Scientist: We are looking at a plasmid maintenance system killer protein. Target: MKVILSDKLKKSIGEDYRHLNKKAGQYSRVFKRRINEIKSMANCGDYLRYGLGNPHLLDGDFEGHLGVNISSNYRLIVRLCTSDYSPESLAACDKVIIEGVVDYHGKRSWIIP
The starting binder is an antibody Fv, numbered sequentially along each chain. Start: VH: DVQLQESGPSLVKPSQTLSLTCSVTGDSKNLGILSWIRKFPGNRLEYMGYVKTYGNTNYNPSLKSRISITRDTSKNQYYLDLNSVTTEDTATYYCANLQNGYWGQGTLVTVSA VL: DIVLTQSPATLSVTPGNSVSLSCRASQSVRSYLHWYQQKSHESPRLLIKYAKIRQSGIPSRFSGSGSGTDFTLSINSVETEDFGMYFCQQDYTKNLTFGGGTKLEIK

Here is the predicted structure of the unmutated complex.
Amino acid sequence: MKVILSDKLKKSIGEDYRHLNKKAGQYSRVFKRRINEIKSMANCGDYLRYGLGNPHLLDGDFEGHLGVNISSNYRLIVRLCTSDYSPESLAACDKVIIEGVVDYHGKRSWIIP
Amino acid sequence: DVQLQESGPSLVKPSQTLSLTCSVTGDSKNLGILSWIRKFPGNRLEYMGYVKTYGNTNYNPSLKSRISITRDTSKNQYYLDLNSVTTEDTATYYCANLQNGYWGQGTLVTVSA
Amino acid sequence: DIVLTQSPATLSVTPGNSVSLSCRASQSVRSYLHWYQQKSHESPRLLIKYAKIRQSGIPSRFSGSGSGTDFTLSINSVETEDFGMYFCQQDYTKNLTFGGGTKLEIK
């Protein structure tokens, strides 16, 4: 599956992740691991069903995105490039955009970018 | 492209452990999930189980007491162990990544006294 | 376990004619039903995922339909390389199951 970093995320950590350690610290390895796991899946439908890190559809302000565990409190936010979330549309979706990492403890606030 | 290759003994005696290796070559792409499937005489296919990249497993309940599926990440190899085999375990054994449709060539294992 | 029943067990066809292969699930699998071809002495080849999504490199004469419990694989204008076994497979549950297969043979 094709994985793209958002423009804000690219500016924050670089396309080659050269600033990731400064931004993510101890979570840098899990961050990279989640990206590689997403790349290894054929489509968003397979990722939602078989992916590690409990990928799940989000609601509210993050509608159209997946949350994926980075830690107990931190989630990777992944935007789905699809028109709807039917099994068929998710299976046809082979491209996602990584928005960043959010702290779900209390108020949802961005850790990265 | 990714290539899968099964290896191991072609003949195993009853009550012994059947041990097979799946070797992964080709692109550096991570498979994510590796499954074992067997085909009995008479063309019946049976899902045996899978292992995810980081060690999570799922086993067919009919085999759960006898099966172990593991991975050596440093060698890009996956292993099947099936304990206490009988002649009913005679089959062609496949390793596969079902989500992307990658299958090994299969290896015939005969269980005979 | 979800039982997948394929019919007919054997289907004889003259090349150029069209056929339909049936797969019926013992309970709804929604769209989590996939189709494989297996020729003699070969590994299974994934044809269709999610009931109707043809995989890359699969000829357009192959198509899938259905949802829930009743699924069909259609082959328009069968070619000589299409003869072999066809299996359906579900992954609606963690315990994946395969159908018993349909043998497509020359009439």
Where does it sit?

Colleague: On a mostly helical face of the target: R33, N36, E37, K39, S40, D46, R49, Y50, P87, E88 and A91, with M1, M41, A42 and L52 from loops. VH covers the R33 to S40 stretch and L52, VL covers R49 and P87 to A91, and they meet around D46 and Y50. Every verdict on binding here is read off predicted structures; nobody has measured any of it.

Scientist: Take the mutant with VH N30G in CDR-H1, VL Y50L in CDR-L2 and VL D91G in CDR-L3. How does it fare?

Colleague: It is predicted to bind worse, so the incumbent stays. In the incumbent, VL D91 pairs its charge with target R49 and hydrogen-bonds to target Y50, while VL Y50 hydrogen-bonds to D46 and packs against A91. VH N30 only grazes S40. The mutant has no reliable modelled placement. Glycine has no side chain to offer R49, which probably hurts, but the three substitutions can't be separated.

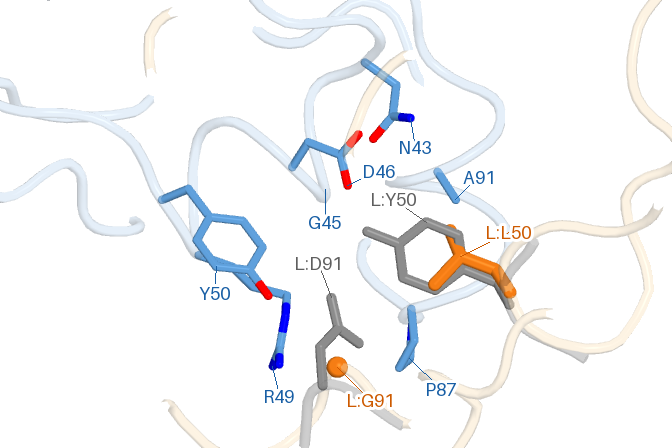
VL Y50L and D91G laid onto the earlier pose, old side chains gray, new ones orange, and target residues including D46, R49, Y50 and A91 blue. The close-ups each come from a single predicted structure, whose polar contacts are dashed; the text goes by what most predictions agree on, which may be fewer bonds.

Scientist: Next, VH L31D in CDR-H1, with VL S31T in CDR-L1 and VL Y92R in CDR-L3?

Colleague: The modelled interaction gets weaker, and the incumbent is kept. VH L31 and VL Y92 have only faint contacts, with S40 and R49, whereas VL S31 hydrogen-bonds to E88. None of the replacements has a dependable position. Putting R92 near target R49 brings like charges together, a plausible cost, though the trio hides each share.

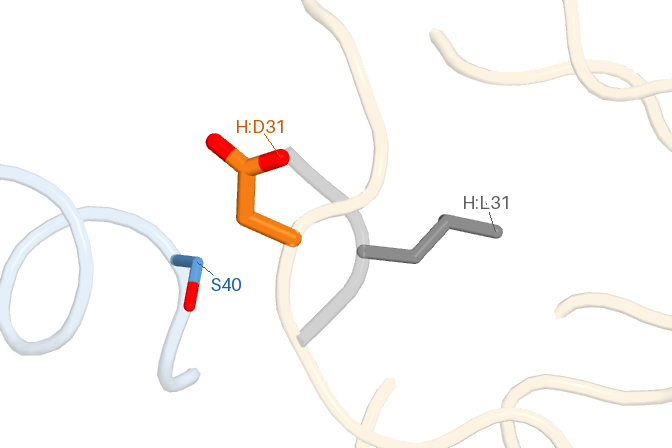
VH L31D laid onto the earlier pose, with target S40.

Scientist: And VH L31Y paired with VL Y50W?

Colleague: This one is expected to be a weaker binder; nothing carries forward. VL Y50 gives up its place beside D46 and A91 to a bulkier tryptophan, and VH L31 had little contact to lose. Size may be the trouble at VL 50, but the model doesn't settle on a pose that would show it.

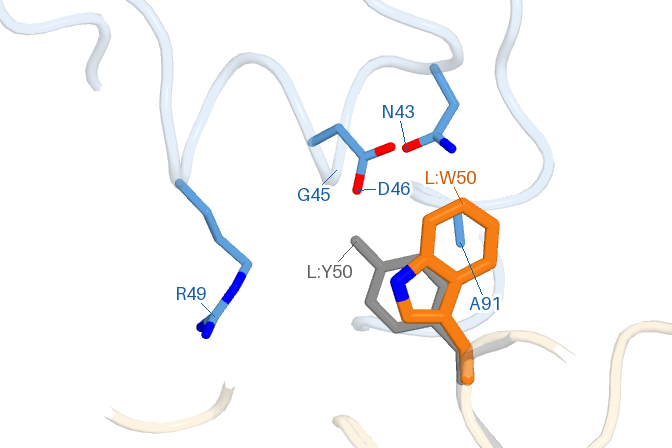
VL Y50W laid onto the earlier pose, with target D46, R49 and A91 among the residues drawn.

Scientist: What about VH N30T, VH Y54K in CDR-H2 and VL D91G together?

Colleague: Predicted to bind worse, so the incumbent stands. VH Y54 packs on target R33 and L52, and VL D91 holds R49. Lysine at VH 54 puts a positive charge near R33, and glycine at VL 91 removes a negative one near R49. Both changes look unfavorable, but the blame can't be divided here.

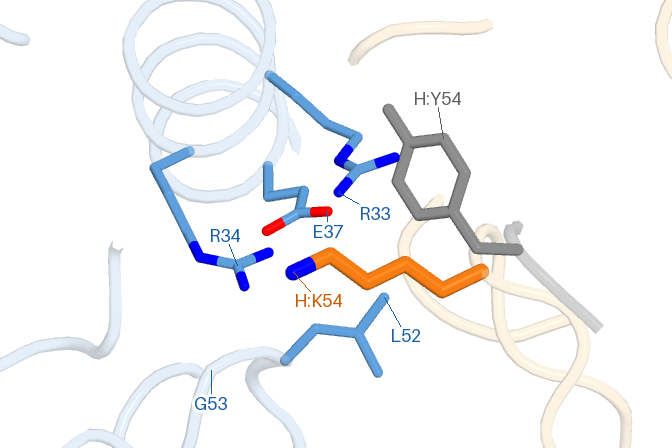
VH Y54K laid onto the earlier pose, with target R33, E37 and L52 among the residues drawn.

Scientist: Then VH Y54K alone?

Colleague: Alone, it still weakens the modelled interaction, and the incumbent remains. That isolates the substitution: swapping this tyrosine for lysine is enough to do harm. The likely reason is the loss of an aromatic ring from R33 and L52, with a like charge put beside R33.

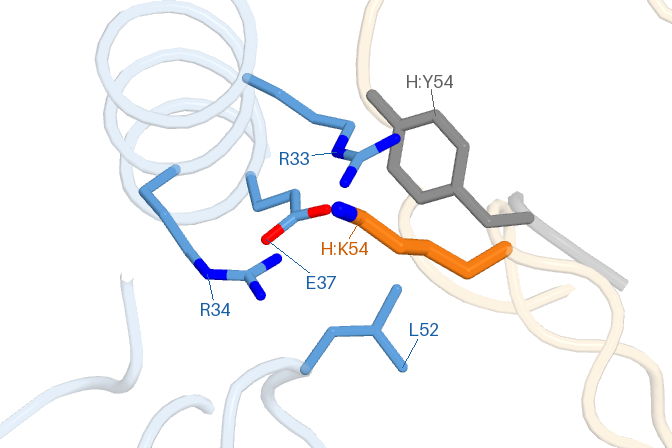
VH Y54K laid onto the earlier pose, with target R33, R34, E37 and L52.

Scientist: Suppose VH 54 stays aromatic, as Y54F, but VH I33R goes into CDR-H1 with it?

Colleague: That mutant is also expected to be a weaker binder, and it is set aside. VH I33 packs on target Y50, and a long, charged arginine is a poor stand-in for a compact greasy side chain. That is a guess, because the phenylalanine came along and no trustworthy pose separates them.

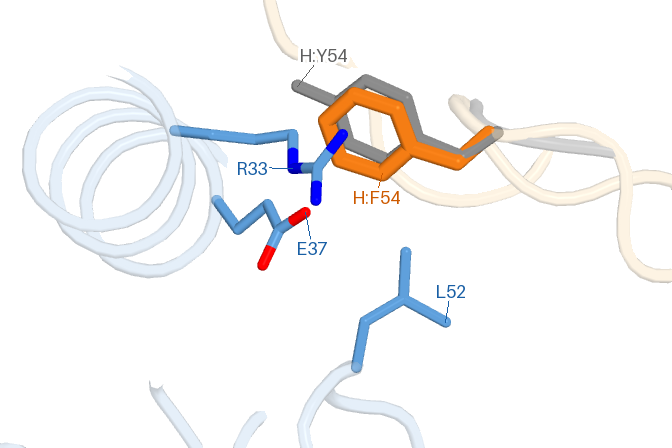
VH Y54F laid onto the earlier pose, with target R33, E37 and L52.

Scientist: Now VH K29H in CDR-H1 with VL T93N in CDR-L3?

Colleague: The pair is predicted to bind better and becomes the incumbent. The contacts explain little of it. VH 29 has no steady contact with the target before or after, and N93 gains only a light touch on R49.

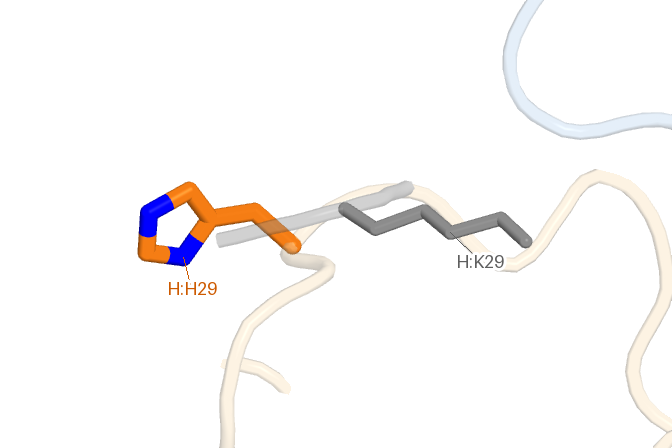
VH K29H, with the old binder laid onto the new pose and no target residue close enough to draw.

Scientist: On that background, VH I33S and VL Y50F?

Colleague: Much worse, by the prediction, so the incumbent keeps its place. VH I33 now packs on M41 as well as target Y50, and serine is too small and polar to replace that. F50 keeps the ring in VL but can't make the hydrogen bond to D46. Either could matter; the pair doesn't say which.

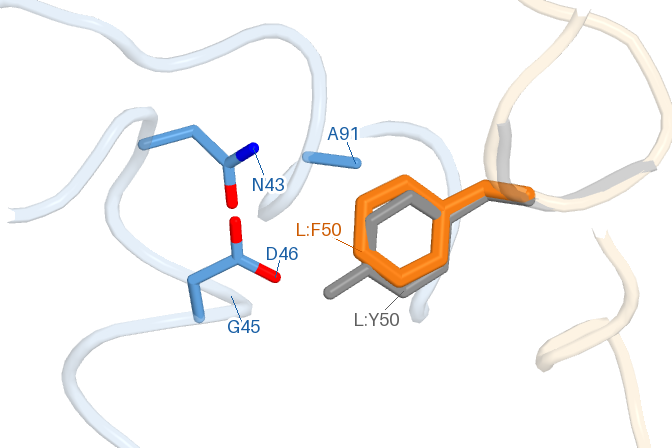
VL Y50F laid onto the earlier pose, with target N43, G45, D46 and A91.

Scientist: VH Y54F, VL Y32N in CDR-L1 and VL D91Q?

Colleague: The modelled interaction gets far weaker, and none of these is kept. VL Y32 packs on R49 and P87, and VL D91 makes its salt bridge with R49. Glutamine is polar but uncharged, so it can't replace that salt bridge, and asparagine lacks tyrosine's ring. With VH 54 changed too, the damage has no single owner.

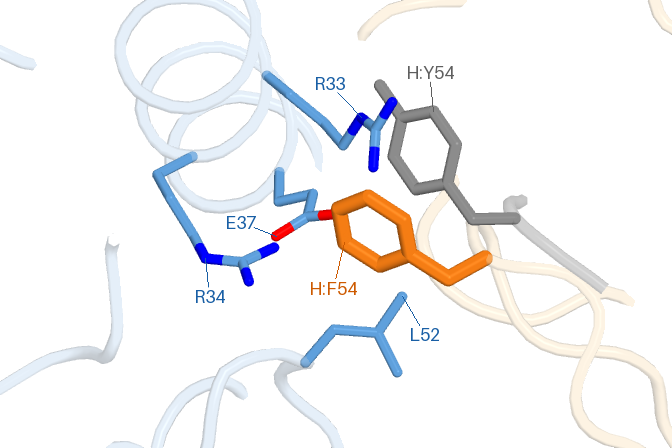
VH Y54F laid onto the earlier pose, with target R33, R34, E37 and L52.

Scientist: VH K52D in CDR-H2 with VH Q99I in CDR-H3?

Colleague: Predicted binding is about the same, so the incumbent stays. I99 packs on D46 and target Y50 just as Q99 does. D52 loses lysine's hydrogen bond to the backbone of target Y50 and its packing on Y50 and L52, and VH I33 and Y54 lose some contacts too. The contacts don't explain why so much loss costs so little.

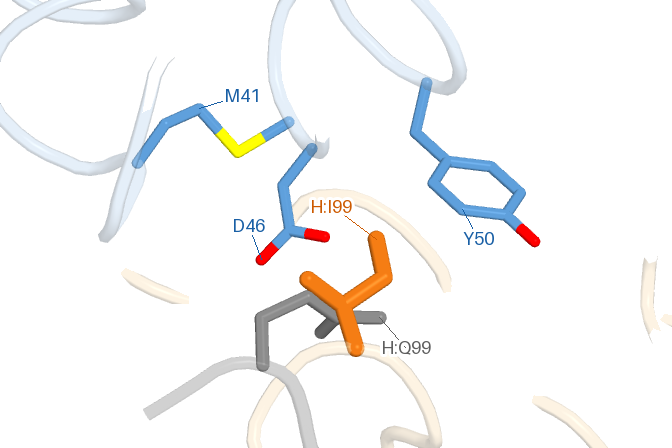
VH Q99I, with target M41, D46 and Y50.

Scientist: VH T53I alone, also in CDR-H2?

Colleague: It is expected to be a far stronger binder, and I53 is carried forward. T53 has no steady contact with the target; I53 packs on S40. Around it, the backbone of VH G32 bonds to the backbone of S40, VH K52 forms a salt bridge with E37, and VH Y54 hydrogen-bonds to N36. A few contacts of VH Y54, Q99 and N100 are lost. Probably the larger, greasier side chain fills space that threonine left open.

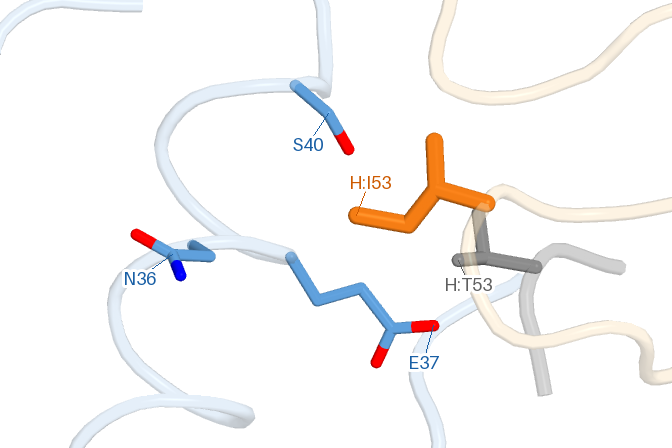
VH T53I, with target N36, E37 and S40.

Scientist: With I53 in place, VH Y54F by itself?

Colleague: Predicted to bind worse, so Y54 stays. F54 still packs on R33 and picks up E37, but the hydrogen bond to N36 goes, as phenylalanine has no hydroxyl. That loss is the likely reason, though VL R30 also lets go of P87.

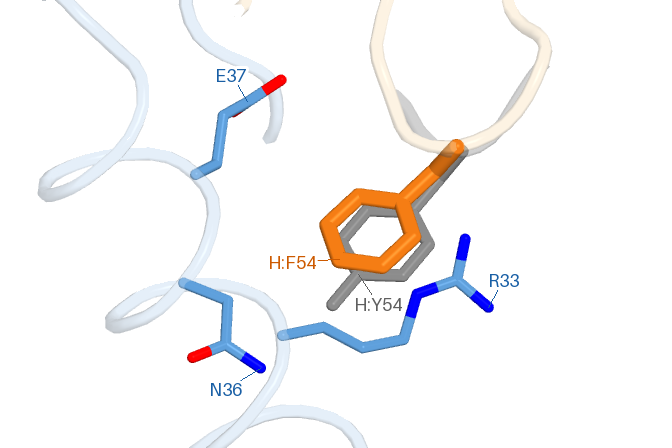
VH Y54F, with target R33, N36 and E37.

Scientist: VL K94H in CDR-L3?

Colleague: The modelled interaction gets stronger, and H94 joins the incumbent. K94 packs on target Y50; H94 keeps that and adds a side-chain hydrogen bond to the backbone of R49. Histidine also usually carries less positive charge than lysine, which may suit a spot beside an arginine.

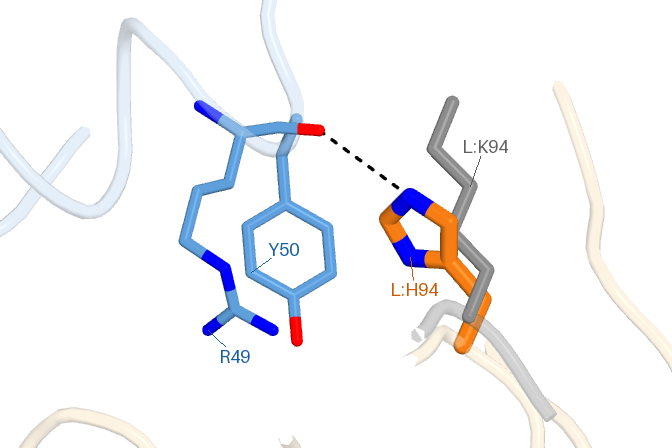
VL K94H, with target R49 and Y50.

Scientist: VH K52I with VL Y50A?

Colleague: A weaker binder, by the prediction; the incumbent holds. I52 exchanges lysine's salt bridge with E37 and its contacts with target Y50 for packing on L52. A50 retains only a trace of contact near A91, and VL H94 loses its bond to R49. VH I53 and Y54 gain packing on E37, and VL K49 gains a salt bridge with D46, evidently without making up the difference. Alanine's small size is a likely cost, but not a proven one.

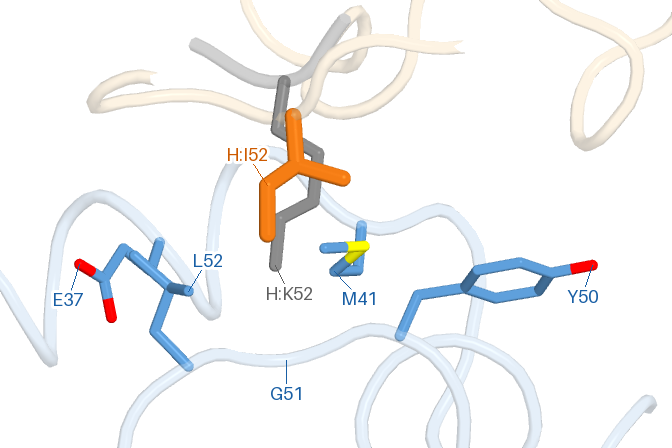
VH K52I, with target E37, M41, Y50, G51 and L52.

Scientist: VH K52L, VH Y54F and VL S31V together?

Colleague: This mutant is predicted to bind better, and all three substitutions are carried forward. L52 gives up the salt bridge with E37 to pack on target L52. F54 loses the bond to N36 but packs on R33, N36 and E37. V31 swaps a hydrogen bond to E88 for packing on P87. VH I53 also gains N36 and E37. Greasy contact seems to repay the lost polar bonds, but only as a set: Y54F alone did worse.

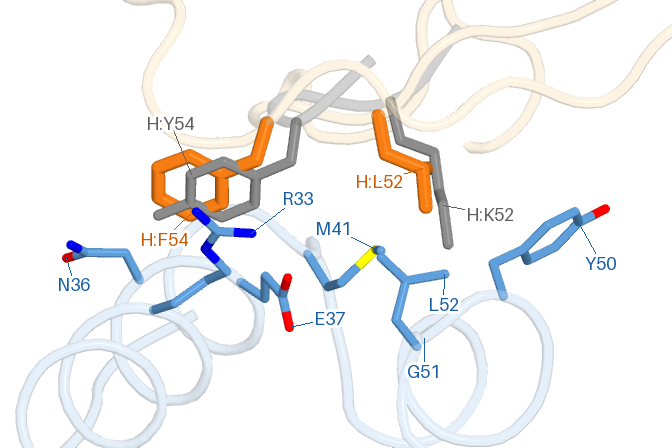
VH K52L and Y54F, with target R33, N36, E37, Y50 and L52 among the residues drawn.

Scientist: VH Y50V in CDR-H2 with VL Y50W?

Colleague: Far worse, as modelled, and the incumbent is unchanged. VH Y50 packs on target Y50, and valine has no ring to offer it. VL Y50 packs on A91, where tryptophan is bulkier. Neither new side chain has a believable position, so the blame stays shared.

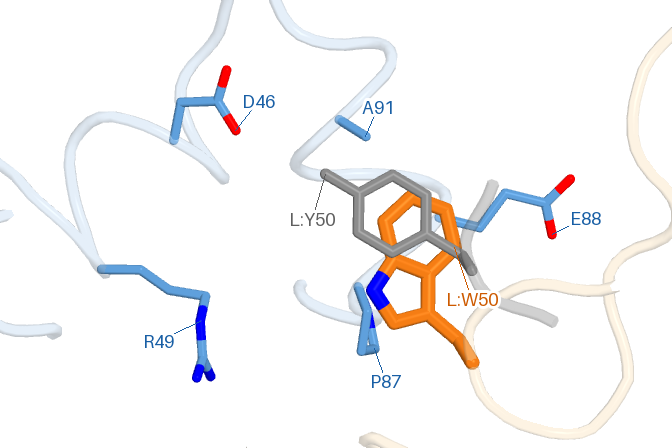
VL Y50W, with target D46, R49, P87, E88 and A91.

Scientist: VH F54Q with VH Q99T?

Colleague: Expected to be a weaker binder, so F54 and Q99 remain. Q54 hydrogen-bonds to E37 and still packs on R33, E37 and L52, but it loses N36, as does VH I53. T99 still packs on D46. The likelier cost is replacing an aromatic ring with a polar chain, though the two changes came together.

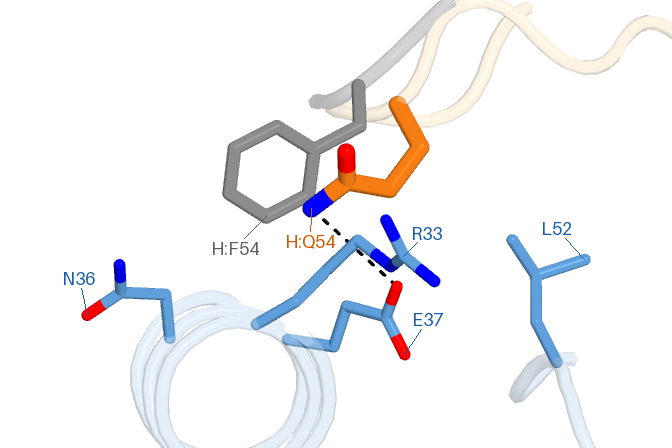
VH F54Q, with target R33, N36, E37 and L52.

Scientist: So which design finishes as the best?

Colleague: The mutant that brought in VH L52, VH F54 and VL V31, on top of VH H29 and I53 and VL N93 and H94. It is predicted to bind far better than the start. Final: VH: DVQLQESGPSLVKPSQTLSLTCSVTGDSHNLGILSWIRKFPGNRLEYMGYVLIFGNTNYNPSLKSRISITRDTSKNQYYLDLNSVTTEDTATYYCANLQNGYWGQGTLVTVSA VL: DIVLTQSPATLSVTPGNSVSLSCRASQSVRVYLHWYQQKSHESPRLLIKYAKIRQSGIPSRFSGSGSGTDFTLSINSVETEDFGMYFCQQDYNHNLTFGGGTKLEIK

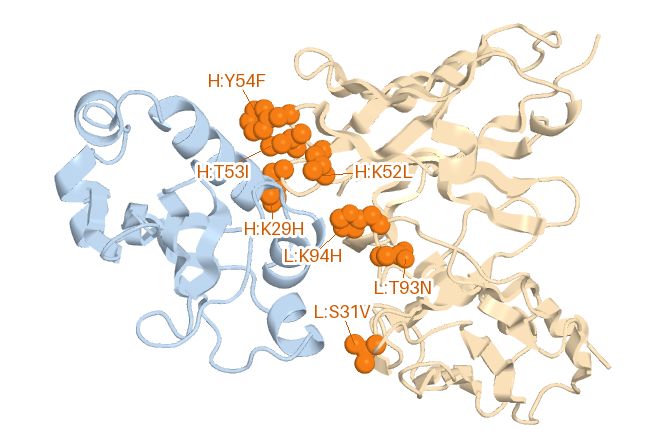
The whole final complex, target pale blue and binder pale orange, with the side chains that differ from the start as orange spheres.

Scientist: What does this target want from a binder?

Colleague: The predictions favor a greasy, aromatic CDR-H2 against the helix from R33 to S40. Isoleucine at VH 53 has the clearest support, having been tested alone. VH 54 favors a ring: lysine fails alone, and glutamine fails in a pair. Tyrosine beats phenylalanine head to head, yet phenylalanine sits in the best design beside L52 and V31. Leucine at VH 52 is supported only as part of that set.

VH 33 seems to want a compact greasy side chain facing M41 and target Y50; arginine and serine both came in losing pairs. VH 50 probably wants its tyrosine.

On the VL side, keep the negative charge of D91 for R49, and the rings of Y32 and Y50. No replacement at VL 50, larger or smaller, appears in a winning mutant, though each was tested with other changes. Histidine at VL 94 is favored on its own evidence.

Avoid added positive charge near R33 and, more tentatively, near R49. And don't judge by contacts alone: some mutants lose many and hardly change, and others improve with little to show for it.